Scientist: The target is a KxDL domain-containing protein from Strongyloidea.

Target sequence, possibly a single domain: MLSNCTQLSERRLERAKKDAAVHRETIMQMKADLEFIFKKIRLFKNALSTTYPQVYSEVEQQCKSKLTEEKDDE

Starting minibinder: MEEEEEEEEREAREIRLIRKIRRNMRKIDQQIFKAINSDSPENIKEAASLIFGLLRMAIRVERAIRKLYAAEDD

Colleague: All structures and binding changes here are computed predictions, not laboratory measurements.

Scientist: The first round swaps the binder's I to Y at position 18, K to W at 45, E to L at 62 and I to Y at 65. Is that predicted to improve on the start?

Colleague: No, it is a large step backward, so the start remains the incumbent. The original residues touch target M30, D33, L34, F38, V55 and V59. Three bulky aromatics may crowd that surface, but the variant cannot be placed reliably enough to tell.

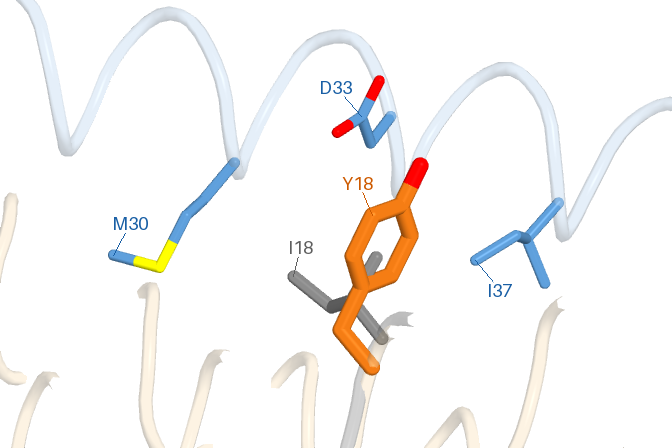
I to Y at position 18, overlaid on the earlier pose, with the old side chain gray, the new one orange and target M30, D33 and I37 blue. Only one of the repeated predictions is pictured each time, with dashes for its possible hydrogen bonds; the description keeps to bonds found in a majority of the models.

Scientist: Suppose I drop the variant with I to L at position 18, R to P at 56, A to R at 58 and Y to R at 69. Would I miss a better binder?

Colleague: No, drop it; predicted binding declines, and no dependable pose emerges. Proline may disrupt the binder's second helix, and arginine may not fit where the small A58 meets target F38.

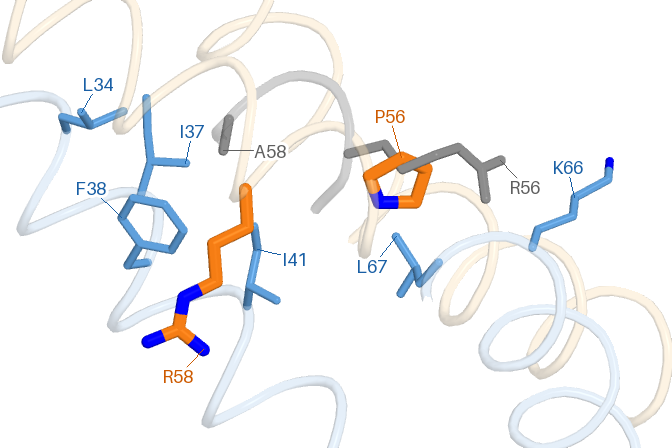
A to R at position 58 and R to P at 56, overlaid on the earlier pose near target F38 and L67.

Scientist: True or false: I to L at position 21, A to L at 47, I to M at 51 and E to Q at 62 would outperform the incumbent.

Colleague: False, they are predicted to tie, and the incumbent stays. Binder M51 keeps target F44 and L48 and adds I41, K45 and Y56, while position 21 loses its hold on target I37. The gains and losses may cancel.

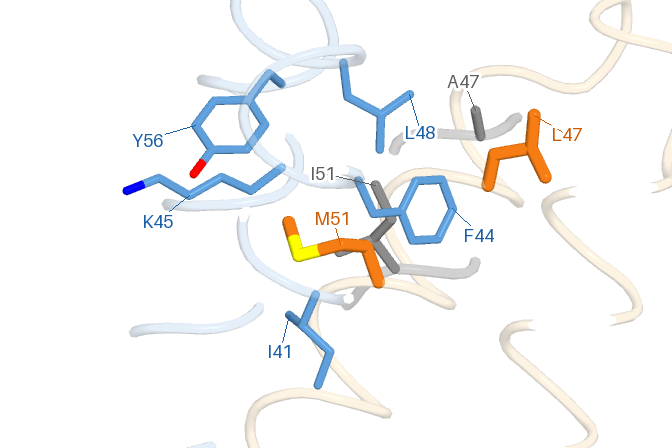
I to M at position 51 and A to L at 47, with target I41, F44, L48 and Y56.

Scientist: Does combining E to D at position 14, I to S at 36, A to L at 47 and E to H at 62 improve binding?

Colleague: No, predicted binding worsens. In the incumbent, binder E62 lies against target L34 and F38, and I36 has a backbone hydrogen bond with target Y52. The variant's placement is uncertain, so its contacts cannot explain the decline.

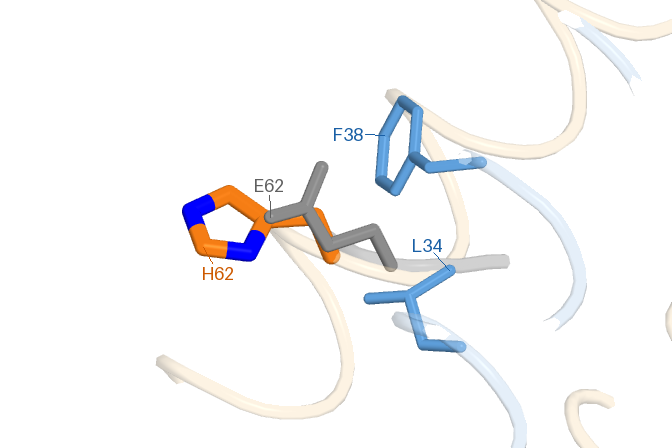
E to H at position 62, with target L34 and F38.

Scientist: How does E to L at position 14, with M to V at 25, I to V at 44 and K to R at 45, stack up against the incumbent?

Colleague: Ahead in predicted binding, so all four carry forward. Binder L14 rests on target M30, which glutamate only grazed, and R45 adds a salt bridge to target E58. Binder V25 trades target F36 and I37 for F44 while keeping K40. Both the hydrophobic match and the charge pair plausibly help, though neither is isolated.

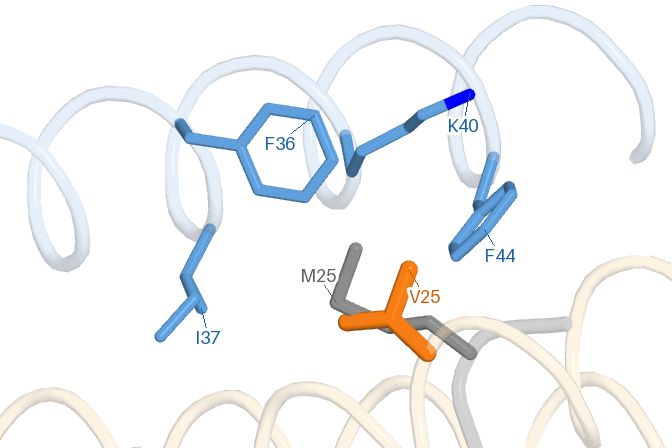
M to V at position 25, with target F36, I37, K40 and F44.

Scientist: Is L to S at position 55, with R to D at 60, predicted to be an improvement?

Colleague: No, it is roughly equal and is not kept. The smaller S55 retains target I41 but loses F38, and position 60 has no lasting contact either way. Leucine's reach to target F38 therefore seems dispensable.

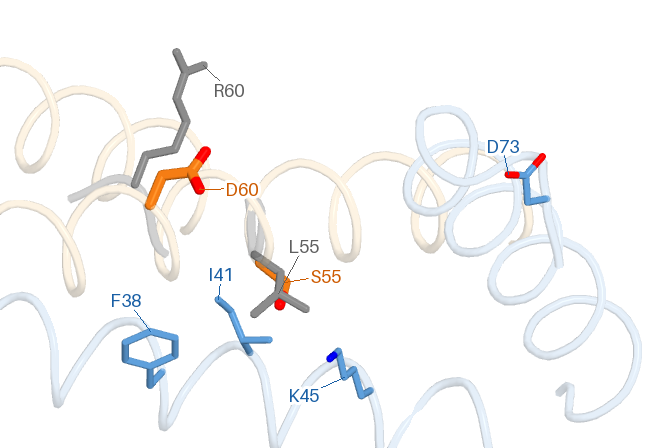
L to S at position 55 and R to D at 60, with target F38, I41, K45 and D73.

Scientist: If I skip R to Y at position 22, D to N at 39, A to S at 48 and V to I at 61, do I miss a better binder?

Colleague: No, skip them; modelled binding falls. Binder Y22 still touches target D33 and F36 but cannot form arginine's salt bridge with D33. Binder I61 only brushes target L34, and binder L14 loses target M30. Any of these losses could contribute.

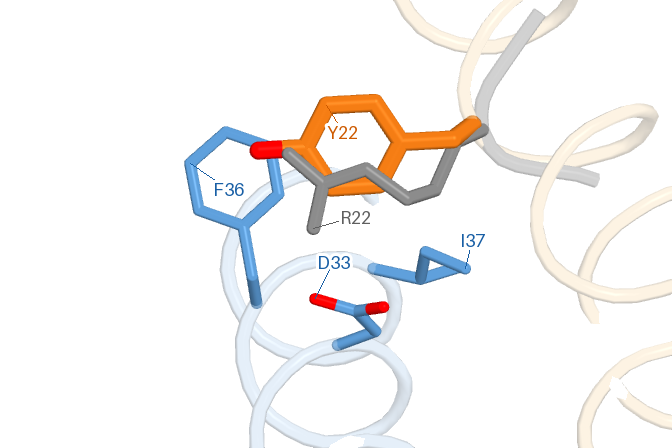
R to Y at position 22, with target D33, F36 and I37.

Scientist: True or false: L to E at position 55 with I to V at 65 would beat the incumbent.

Colleague: True, as predicted binding goes, and this becomes the incumbent. Binder E55 gives up target F38 but keeps I41 and forms a salt bridge with K45. Glutamate may suit this spot because its carbon stem can pack while its tip pairs with lysine. Binder V65 adds target L34 alongside M30, so the credit may be shared.

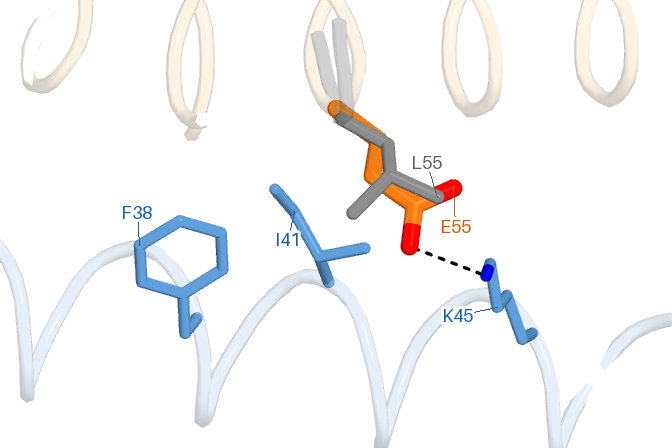
L to E at position 55, with target F38, I41 and K45.

Scientist: Do R to P at position 22, E to Q at 55, R to Q at 56 and A to D at 58 improve binding?

Colleague: No, predicted binding is far worse, with no trustworthy pose. The swaps remove the charges that pair with target D33 and K45, put proline in the first helix, and introduce a charge where alanine meets target F38. Each is a plausible cost.

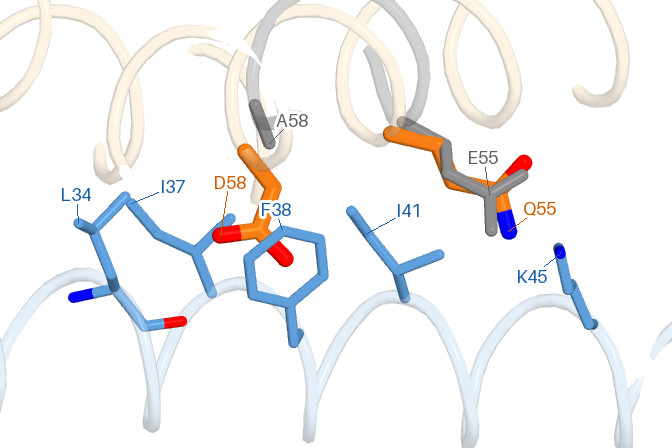
A to D at position 58 and E to Q at 55, overlaid on the earlier pose near target F38, I41 and K45.

Scientist: How do D to E at position 29 and Y to E at 69 compare with the incumbent?

Colleague: They come out ahead in the prediction, and both are kept. Binder E69 preserves tyrosine's contacts with target I27 and K31 and adds a salt bridge to that lysine. Binder E29 sits against target F44 as aspartate did. The new charge pair is an appealing explanation, but the swaps come together.

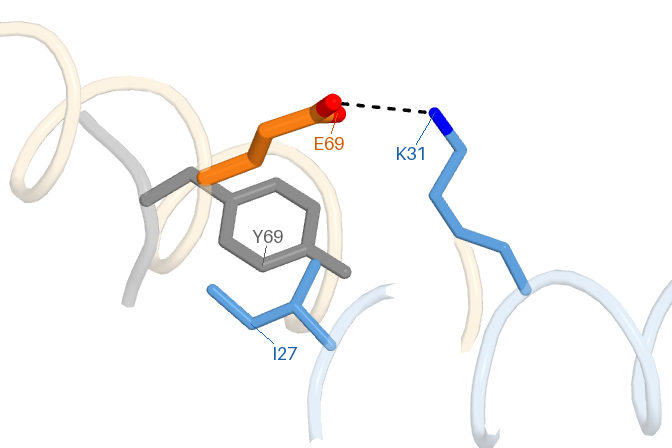
Y to E at position 69, with target I27 and K31.

Scientist: Is S to Y at position 49, with E to Q at 69, expected to be an improvement?

Colleague: No, about equal, so the incumbent holds. Where serine only skimmed target V59, tyrosine lies against V59 and C63 and hydrogen-bonds to target Q62. Binder Q69 replaces the salt bridge to target K31 with a hydrogen bond, perhaps offsetting that gain.

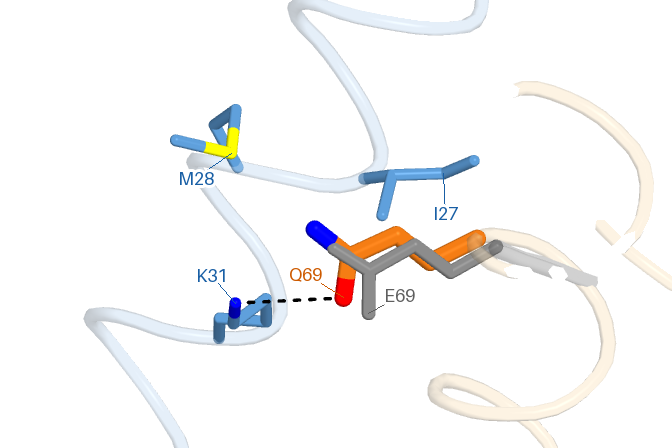
E to Q at position 69, with target I27, M28 and K31.

Scientist: Would leaving out A to S at position 48 with I to M at 51 mean missing a better binder?

Colleague: No, the variant is predicted to bind about the same and is set aside. Binder S48 still meets target V59, and M51 touches the same target F44, K45 and L48 as isoleucine. Neither finds a new partner, which fits a tie.

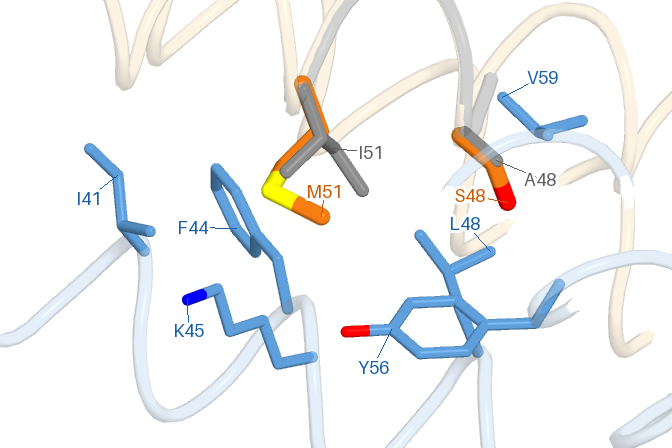
I to M at position 51 and A to S at 48, with target F44, K45, L48 and V59.

Scientist: True or false: I to V at position 18 with R to S at 45 would outperform the incumbent.

Colleague: False, it is predicted to underperform. Binder V18 keeps target M30 and D33, but the short, neutral S45 loses the salt bridge to target E58 and hardly reaches V59. That points to position 45, although the smaller valine could also matter.

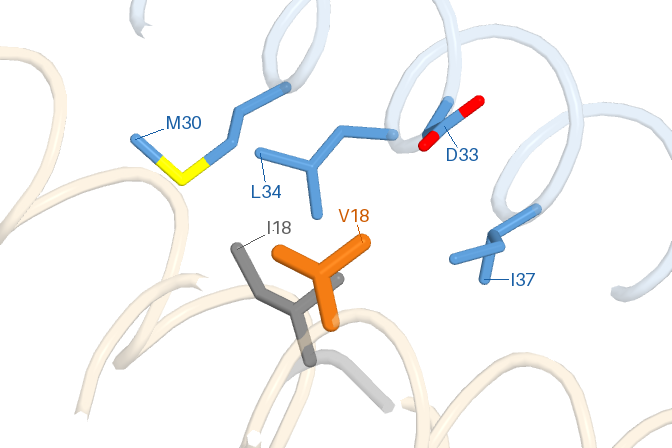
I to V at position 18, with target M30, D33, L34 and I37.

Scientist: Does E to H at position 11 with A to F at 48 improve binding?

Colleague: No, computed binding gets worse. Binder H11 adds target H23 to T26, and F48 spreads from target V59 onto L48, S49, V55 and Y56. Meanwhile, binder E4 comes near the like-charged target D19, and binder I51 loses target L48. The rigid ring may fit awkwardly, but the contacts do not settle the cause.

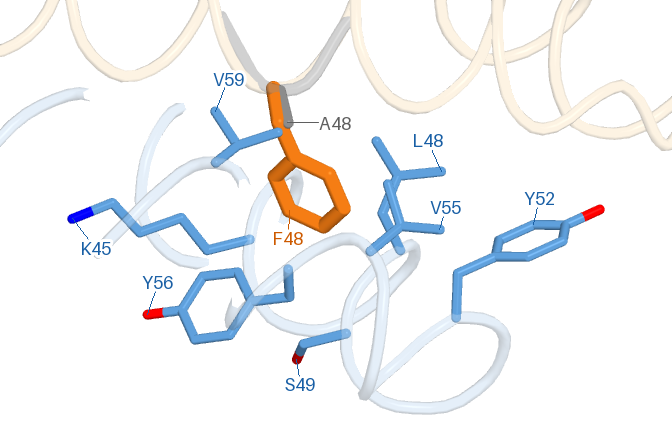
A to F at position 48, with target L48, S49, V55, Y56 and V59.

Scientist: How do R to I at position 60 and R to K at 63 stack up?

Colleague: Roughly level in predicted binding, and neither is adopted. Binder R63 only grazes target E74, K63 has no stable partner, and position 60 has none before or after. Both positions appear peripheral.

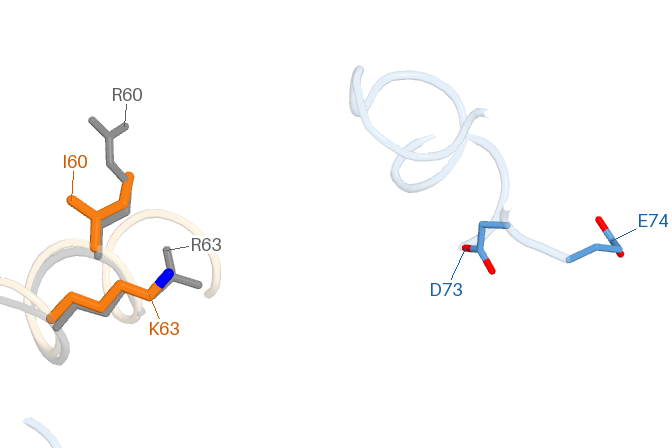
R to K at position 63 and R to I at 60, with target D73 and E74.

Scientist: Is a round of E to I at position 11, I to V at 15, A to L at 48 and E to N at 72 predicted to improve on the incumbent?

Colleague: Yes, and all four carry forward. Binder L48 reaches target L48, V55 and Y56 as well as V59. Binder I11 gains target H23, while V15 and N72 let go of target T26 and H23, respectively. Leucine may fill the space more comfortably than phenylalanine, though the accompanying swaps differ. Binder E4 again nears target D19 and binder I51 again loses target L48, so those shifts alone are unlikely to explain the phenylalanine result.

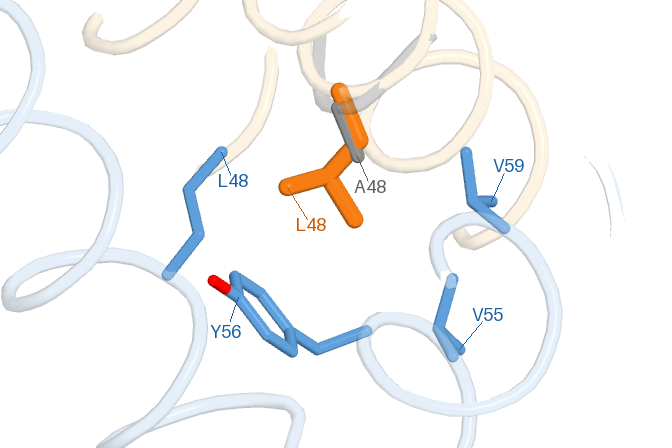
A to L at position 48, with target L48, V55, Y56 and V59.

Scientist: If I pass over E to A at position 4, I to V at 18, R to L at 22 and R to E at 56, do I miss a better binder?

Colleague: No, expected binding is about the same, and the incumbent stays. Binder L22 loses the salt bridge to target D33 but lies against D33, F36 and I37. Binder V18 loses target L34, and E56 scarcely reaches target L67. Leucine's packing and the removal of the like charge near target D19 may compensate.

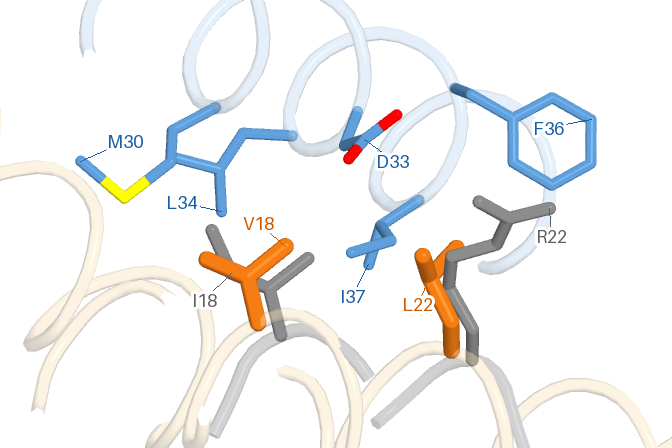
I to V at position 18 and R to L at 22, with target M30, D33, L34, F36 and I37.

Scientist: Which design is best overall?

Colleague: The one from the round that introduces binder L48. It is predicted to bind far better than the start, with a confidently modelled interface.

Final sequence: MEEEEEEEERIARLVRLIRKIRRNVRKIEQQIFKAINSDSPENVREALSLIFGLERMAIRVERAVRKLEAANDD

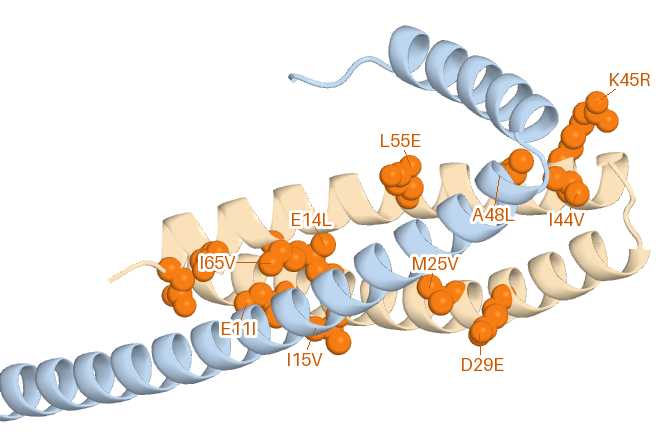
The final complex, with the target pale blue, the binder pale orange and side chains that differ from the start as orange spheres.

Scientist: What does this target want from a binder?

Colleague: The predictions favor two helices laying mostly hydrophobic side chains along it. Binder V15, I18 and V65 cover target M30, the small A58 meets target F38, and V25, I28, I32 and I51 surround target F44. Binder L48 and F52 cover target Y56 and V59, and binder D39 hydrogen-bonds to target Y52.

They also favor opposite charges beside that packing: binder R45 with target E58, E55 with target K45, and E69 with target K31. Each arrives in an improving round, though always with other swaps. The bridge from binder R22 to target D33 appears more replaceable.

They lean against proline within either helix, charged residues at binder position 58, serine at 45, phenylalanine at 48 and several added aromatics at once, all inferred from combined swaps. Overall, the predictions favor matching size and charge over simply touching more of the target.